Interface edits in an antibody Fv designed against the Bacillaceae RNA-binding protein EJF36_00640

Target sequence: MSYEKVSQASKIIIGTKQTVKALKHGEVAEVLVAKDANQSLTVKVVSVAKEQNIPVTIVDSMKKLGKVSGIEVGAATVAILR

Starting Fv: VH: QVQLQESGAEVMKPGASVKISCKATGYTFTNYYMEWVKQRPGHGLEWIGEIRFDSGKSYYNEKFKGKATFTADTSSNTAYMQLSSLTSEDSAVYYCARWYNDDDYWGQGTTLTVSS VL: DIELTQSPATLSVTPGDSVSLSCRASQSGDALYHWYQQKSHESPRLLIKYTDQLESGIPSRFSGSGSGTDFTLSINSVETEDFGMYFCQQEGAFPSTFGGGTKLEIK

Predicted complex (target, then binder):
């Protein structure tokens, strides 16, 4: 399932700015974005990922995405690294 | 809560090298890019580059290639920047910075004075 | 490199005035734009991220706008604690760059 990819990943980055940095450096295997996050924020991440042919997975909850990423708060964006 | 603590102020002679440390505390085990920023009076802020903490992969502003070298020690959650062949132009305040889940965190700044 | 030109260099105002600070990029791109405040002897503090998003804990009198090459930080009804330096930053276009700053000072 989509959330399990994050918990099983060996290396992740959390956050939009950090994900964009990783994308621009060619270090991302997959991006996960929460659909209940601020869309103006997630649209920018999705645009960068698509330009680089990196898969984007939409999940339903920032709260769940944050939890599987190991943080006490919600996460709008998580990147799985190569 | 995330905090970045830099090493103390340095007074150095031209030609020397200095190593500035930046220790992250509060939330210690996520991957991220640590950024380094130079601030001289009257020159604003200059982005030096960034290091990916887990791999040590570093990306430098061309202006600082050969001047700055980044390293990281994941066991101590500490990033380092070495400045080599110091000149008076290197006198500045140096910040480490990161964003964690889209909030910014900055070190307190390390003042470097290079004088003959 | 994307050069960011901030104007004016210095802005002298009376508390209660509303102001706008300009940041102009030398070229357009897929960069992300942010605004920081820096008071004397302090580290920069994020005010506005991603052009127009207010950072948590920042008063709502601050707002950001812009697109393409023109970006604006607005402060409605300046308060005495707002005096200091303001910097814009771009990232996403390597290397990241900062504007030269606008000093907001009391008239």
């Amino acid at each position: 399932m989509s959330y399990e990819k994050v918990s099983q990943a060996s290396k992740i980055i959390i956050g939009t700015k950090q994900t964009v940095k990783a994308l621009k450096h060619g270090e991302v295997a997959e991006v996960l974005v929460a659909k209940d996050a601020n869309q103006s924020l997630t649209v920018k991440v999705v645009s960068v990922a698509k330009e680089q042919n990196i898969p984007v997975t939409i999940v339903d909850s920032m709260k769940k995405l944050g939890k599987v990423s190991g943080i006490e708060v919600g996460a709008a964006t998580v990147a799985i690294l190569r | 809560q995330v905090q970045l603590q830099e090493s103390g102020a340095e007074v150095m002679k031209p030609g020397a090298s200095v190593k500035i440390s930046c220790k992250a505390t509060g939330y210690t085990f996520t991957n991220y890019y640590m950024e380094w920023v130079k601030q001289r009076p009257g020159h604003g802020l200059e982005w030096i580059g960034e290091i990916r903490f887990d791999s040590g992969k570093s990306y430098y502003n061309e202006k600082f290639k050969g001047k700055a070298t980044f390293t990281a020690d994941t066991s101590s959650n500490t990033a380092y920047m070495q400045l080599s062949s110091l000149t008076s132009e290197d006198s500045a305040v140096y910040y480490c910075a990161r964003w964690y889940n889209d909030d910014d965190y900055w070190g307190q700044g390390t003042t470097l004075t290079v004088s003959s | 490199d994307i050069e960011l030109t901030q104007s004016p260099a210095t802005l002298s105002v009376t508390p209660g005035d509303s102001v706008s600070l300009s940041c102009r990029a030398s070229q357009s791109g897929d960069a992300l734009y942010h605004w920081y405040q820096q008071k004397s002897h302090e580290s920069p503090r994020l005010l506005i991220k991603y052009t127009d998003q207010l950072e948590s804990g920042i008063p709502s009198r601050f707002s950001g706008s812009g697109s393409g090459t023109d970006f604006t930080l607005s402060i409605n009804s300046v308060e005495t604690e707002d005096f200091g330096m303001y910097f814009c930053q771009q990232e996403g276009a390597f290397p990241s760059t900062f504007g030269g700053g606008t000093k907001l000072e009391i008239k």

The site on the target comprised a lysine-rich helix (T16 to H25), a second helical stretch (S40 to E51), strand residues K11 to I14 and L81, and nearby loops. Binder residues are labeled heavy or light and numbered sequentially along each chain; unlabeled residues belong to the target. All structures and outcomes came from computation, and none was measured. Each mutant was compared with the parent sequence, the best design up to that point.

Heavy D102->S + light L32->T left the Fv a much weaker predicted binder. Heavy D102 had rested against G15 and T16 and hydrogen-bonded to the backbone of T16 and K17, whereas serine made no lasting contact. Light T32 kept K44 but lost V20. A carboxylate suits the exposed backbone amides at the start of a helix, so its removal plausibly contributed.

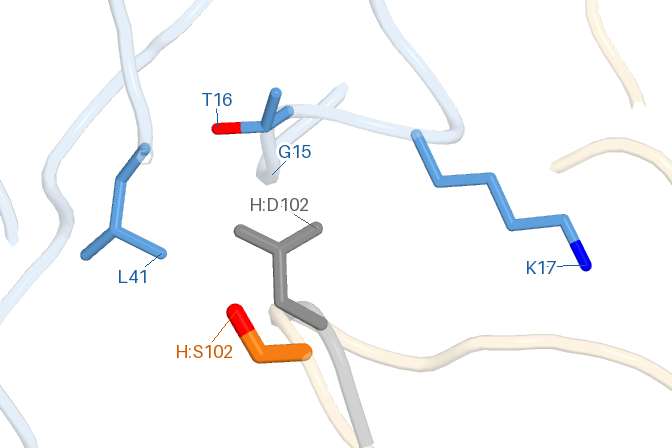
Heavy D102->S near G15, T16 and K17, with the old side chain in gray, the new one in orange and target residues in blue. These views use one predicted model apiece and draw its polar contacts as dashes; the description keeps to bonds found in a majority of the models.

When light Y50->R + light F94->I was modeled, the complex was strongly destabilized. Light Y50 had lain against T16, K17 and L41 and hydrogen-bonded to the K17 backbone, while light F94 had touched H25. The mutant could not be placed reliably on the target, so its contacts offered no explanation.

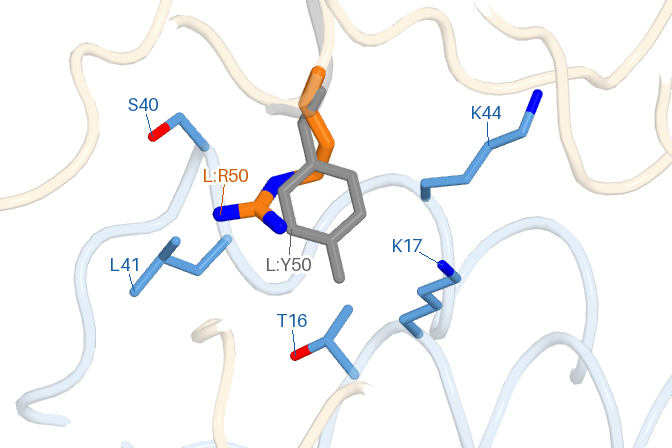
Light Y50->R with T16, K17 and L41.

The heavy D54->S + light Q53->L mutant was predicted to bind better and became the parent sequence. Light Q53 had only grazed N38 and L41, but leucine settled against both and against S40, probably burying more nonpolar surface. Heavy S54 gave up a salt bridge to K11, although heavy R52 also ceased to sit near that like charge, and heavy Y32 gained contact with I14.

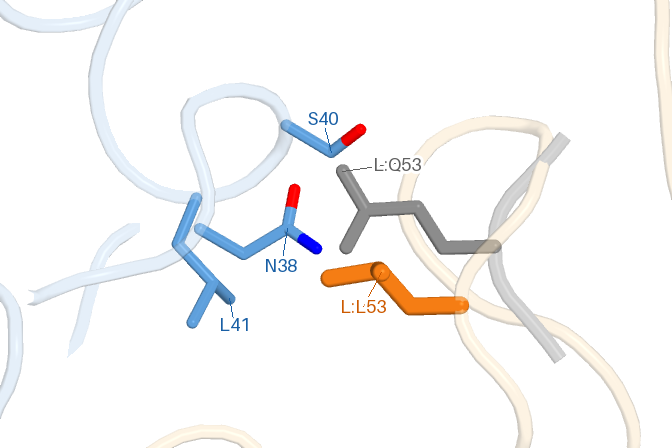
Light Q53->L with N38, S40 and L41.

With heavy Y32->V + heavy W99->D engineered in, the Fv was a looser predicted partner. Heavy Y32 had contacted I13, I14 and Q18 and hydrogen-bonded to the I14 backbone; valine merely brushed Q18. Heavy D99 kept the tryptophan's contacts and added a hydrogen bond to Q18, but heavy E35 lost its salt bridge to K17. Removing two large rings may have cost more than the new polar contacts returned.

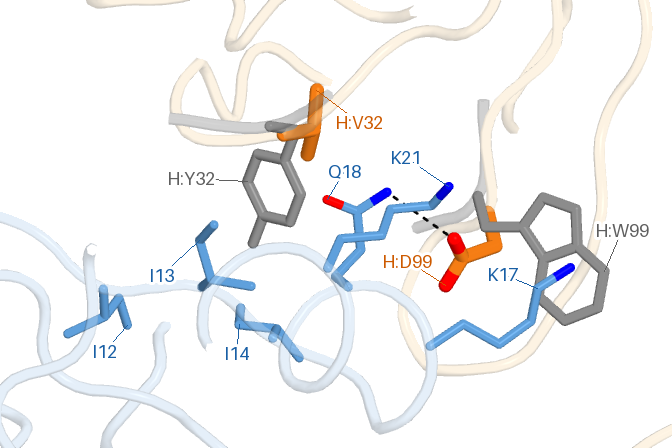
Heavy Y32->V + heavy W99->D with I13, I14, K17 and Q18.

The Fv was next altered by light L53->G + light G92->I, and its predicted grip loosened greatly. Glycine at light 53 abandoned N38, S40 and L41. Light I92 retained the backbone hydrogen bond to K24, but its branched side chain added no contact and may have strained the loop.

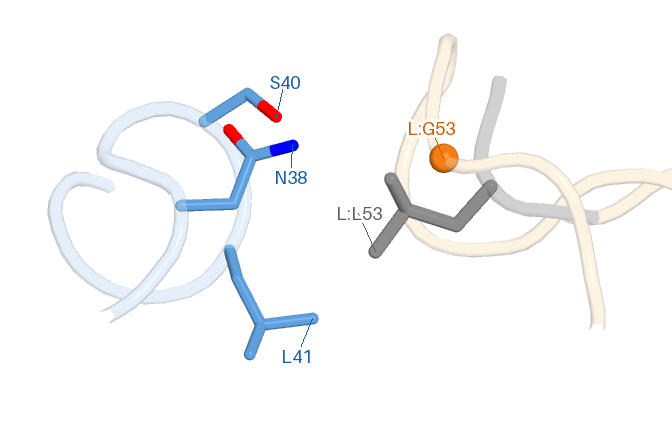
Light L53->G with N38, S40 and L41.

Heavy Y33->F + light L53->E left an about equally good predicted binder, and the parent sequence was kept. Heavy F33 stayed against I13, Q18 and K21 but lost A22, H25 and the hydrogen bonds to Q18 and E27. Light E53 only skimmed N38 and L41. New contacts from light A31 to K44 and light L32 to K17 may have compensated. Neither the hydroxyl nor the leucine appeared indispensable.

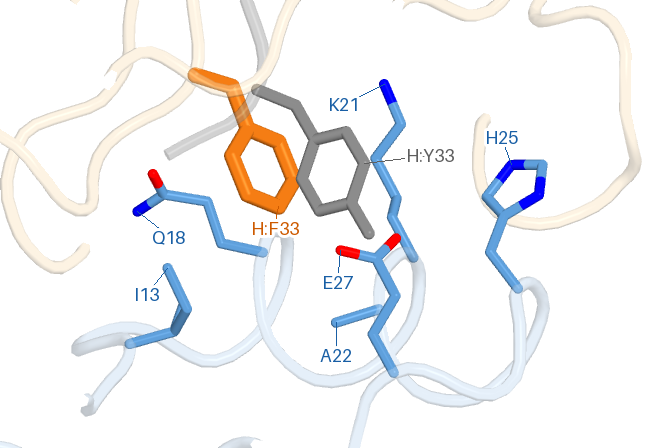
Heavy Y33->F with I13, Q18, K21, A22, H25 and E27.

Modeling heavy E50->D + heavy Y59->R gave a far less stable complex. The shorter heavy D50 kept its salt bridge to K21 and hydrogen bond to H25 but fitted less closely against K21. Heavy R59 still met H25, yet lost the tyrosine's hydrogen bond to E27 and brought a positive charge near K21, which also lost its salt bridge to light E91. A disturbed charge balance around K21 was a likely cause.

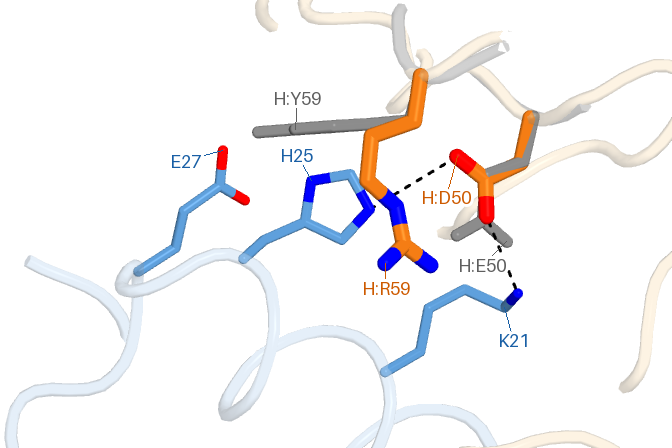
Heavy E50->D + heavy Y59->R with K21, H25 and E27.

For heavy N31->S + heavy E50->A, predicted binding was far worse. Heavy N31 had touched K11 and L81 and hydrogen-bonded to the I12 backbone, while heavy E50 had engaged K21 and H25. No dependable binding arrangement emerged. Alanine cannot pair with K21, but its share of the loss was unknown.

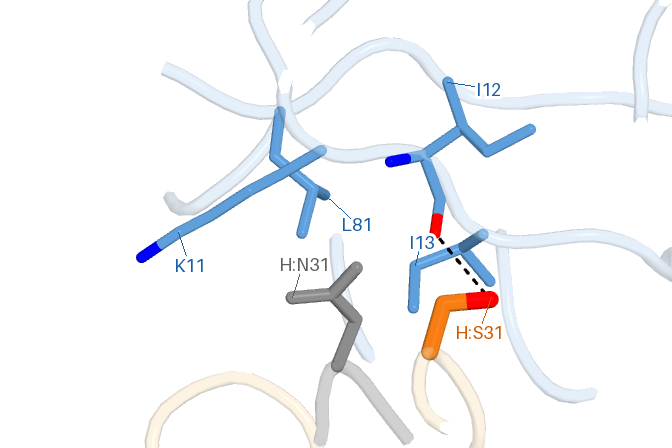
Heavy N31->S with K11, I12 and L81.

Introducing light E91->D + light A93->G made the Fv a tighter predicted partner, and both edits entered the parent sequence. Light E91 had formed salt bridges with K17 and K21, whereas aspartate paired with K17 alone, leaving K21 to heavy E35 and heavy E50. Light 93 had no persistent target contact before or after. The contacts did not explain the gain, though glycine may have eased the loop's conformation.

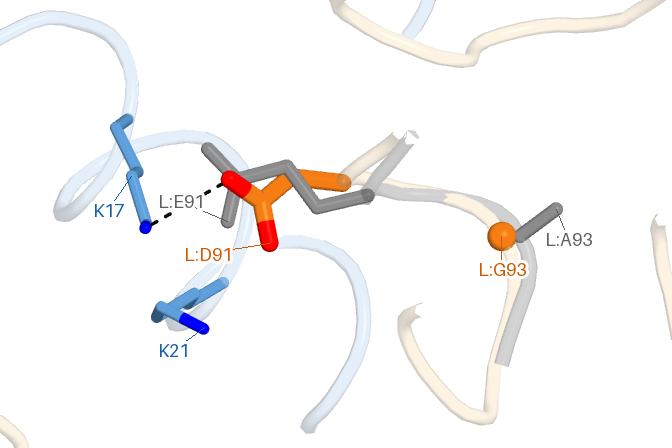
Light E91->D + light A93->G with K17 and K21.

After heavy F29->Y + light D30->L, the modeled grip was much looser. Heavy Y29 reached I12 and hydrogen-bonded to the backbone of I12 and I13, where phenylalanine had made no stable contact. Light L30 kept V48 and removed a like charge near E51, but forfeited the aspartate's salt bridge to K24. That charge pair may have mattered more than these gains.

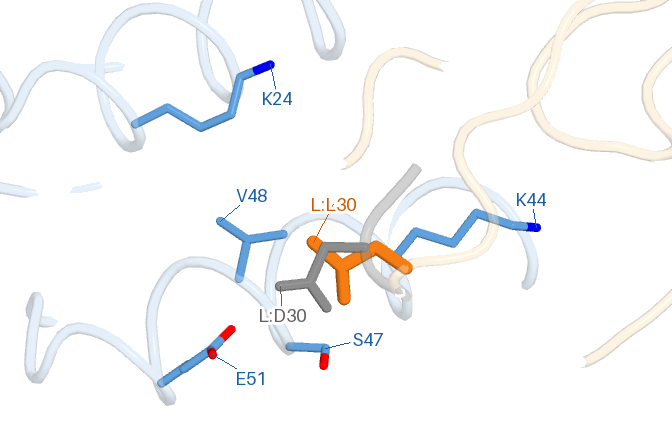
Light D30->L with K24, V48 and E51.

Heavy D102->Y + light D30->R produced a much weaker predicted binder. Heavy Y102 left G15, T16 and L41 for M62 and the A76 backbone, giving up the hydrogen bond at the start of the helix. Light R30 formed a salt bridge with E51 but lost K24 and V48. Both positions had now fared badly with each replacement for aspartate, albeit always alongside another edit.

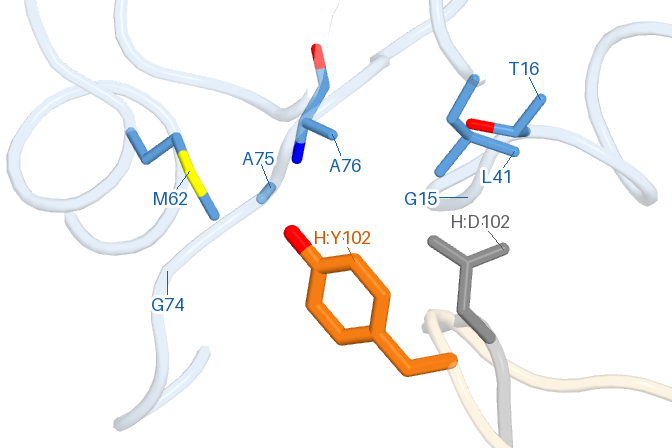
Heavy D102->Y with G15, T16, L41, M62 and A76.

When heavy N31->Q + light D52->S was modeled, the complex was essentially unaffected, and the edits were not carried forward. The longer amide of heavy Q31 preserved contact with K11 and L81. Light S52 lost the aspartate's hydrogen bond to S40, which therefore seemed dispensable, although a new contact between heavy Y100 and I71 may have offset it.

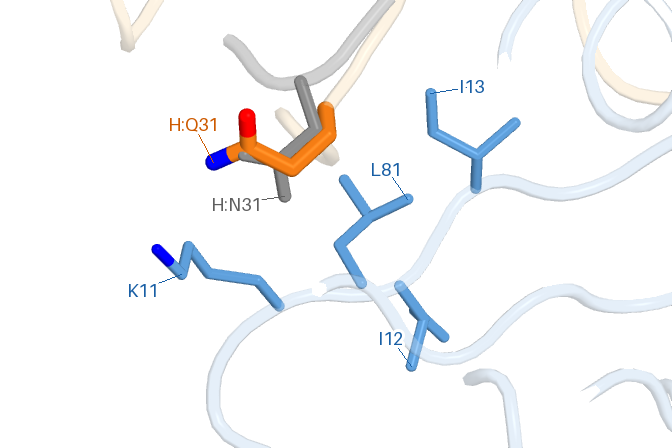
Heavy N31->Q with K11 and L81.

The light Y50->L + light G92->F mutant was predicted to bind far worse. Light L50 touched only K44, losing T16, K17, S40, L41 and the hydrogen bond to the K17 backbone. Light F92 lost the backbone hydrogen bond to K24 and scarcely reached that residue. As with isoleucine, bulk at light 92 brought no evident benefit.

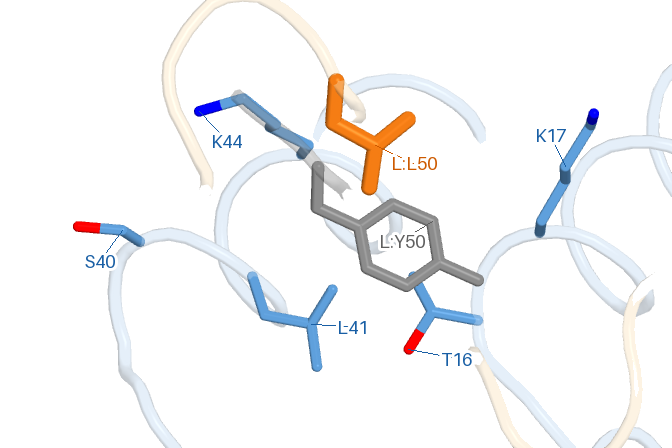
Light Y50->L with T16, K17, S40, L41 and K44.

With heavy E50->D + light Y50->R, the target was expected to find the Fv a much looser partner. Heavy D50 preserved the glutamate's contacts with K21 and H25. Light R50 retained T16 and L41 but lost S40 and K17, including the backbone hydrogen bond. The contacts thus pointed to the light-chain edit, which also placed a cation on a lysine-rich face.

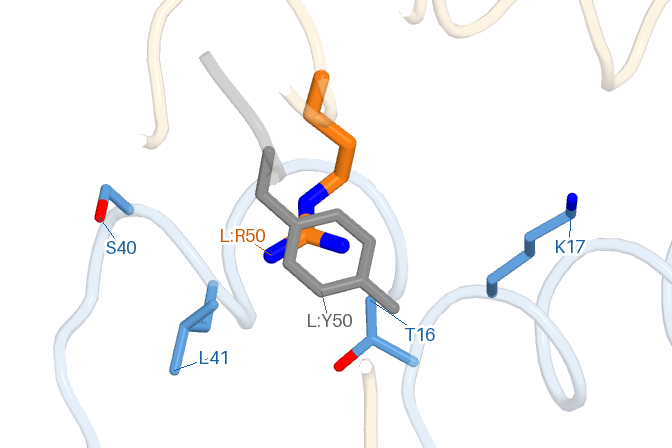
Light Y50->R with T16, K17, S40 and L41.

The Fv was altered by heavy Y32->F + light Y50->L, and its predicted hold weakened sharply. Without a hydroxyl, heavy F32 lost the I14 backbone hydrogen bond and its contacts with I13 and I14, only grazing Q18. Light L50 reached T16, L41 and K44 but again missed K17. Both tyrosines probably relied on their hydroxyls to anchor the ring against the target's backbone.

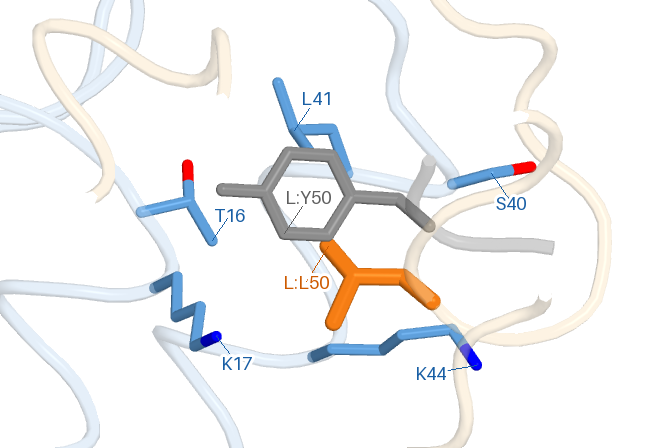
Light Y50->L with T16, K17, L41 and K44.

Light L53->Q + light D91->E, which restored two starting residues, left a weaker predicted binder. Light Q53 touched N38 instead of S40 and L41, and light E91 regained the salt bridge to K21. Because heavy S54 and light G93 remained, the result suggested that light L53, light D91 or both contributed, and that an extra salt bridge did not ensure improvement.

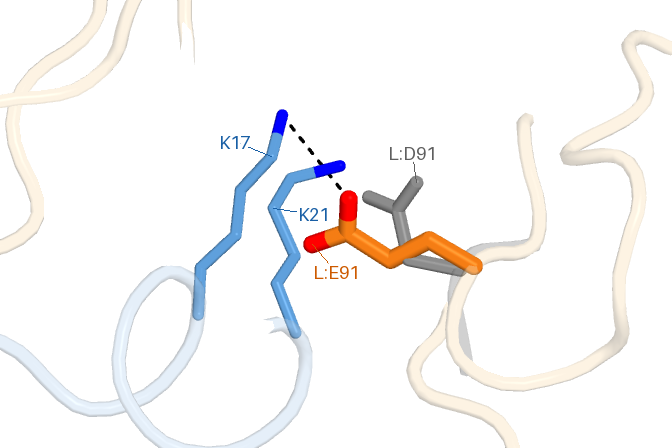
Light D91->E with K17 and K21.

The best design carried heavy D54->S + light Q53->L + light E91->D + light A93->G. It was predicted to bind far better than the starting Fv, and its interface was modeled with confidence.

Final Fv: VH: QVQLQESGAEVMKPGASVKISCKATGYTFTNYYMEWVKQRPGHGLEWIGEIRFSSGKSYYNEKFKGKATFTADTSSNTAYMQLSSLTSEDSAVYYCARWYNDDDYWGQGTTLTVSS VL: DIELTQSPATLSVTPGDSVSLSCRASQSGDALYHWYQQKSHESPRLLIKYTDLLESGIPSRFSGSGSGTDFTLSINSVETEDFGMYFCQQDGGFPSTFGGGTKLEIK

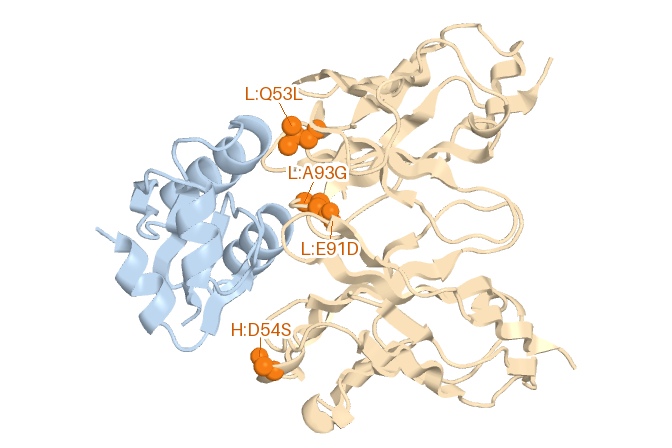
The whole final complex, with the target in pale blue, the binder in pale orange and side chains that differ from the start as orange spheres.

Since every mutant combined edits, the preferences of single positions remained inferences. The predictions favored acidic side chains along the lysine-rich helix: heavy E35 and heavy E50 at K21, heavy E35 and light D91 at K17, light D30 at K24, and heavy D102 at the T16 backbone. They favored tyrosines able to hydrogen-bond to the target's backbone at light 50 and heavy 32, a ring at heavy 33, and retention of heavy W99, heavy Y59 and light F94. Leucine suited light 53 beside L41, although glutamate was tolerated in one pairing, and glycines suited light 92 and 93. Heavy N31, heavy D54 and light D52 appeared replaceable. The predictions disfavored arginine near K17, K21 or K24, bulky residues at light 92, and loss of the anchoring tyrosines or aspartates, even where the replacement made new contacts elsewhere.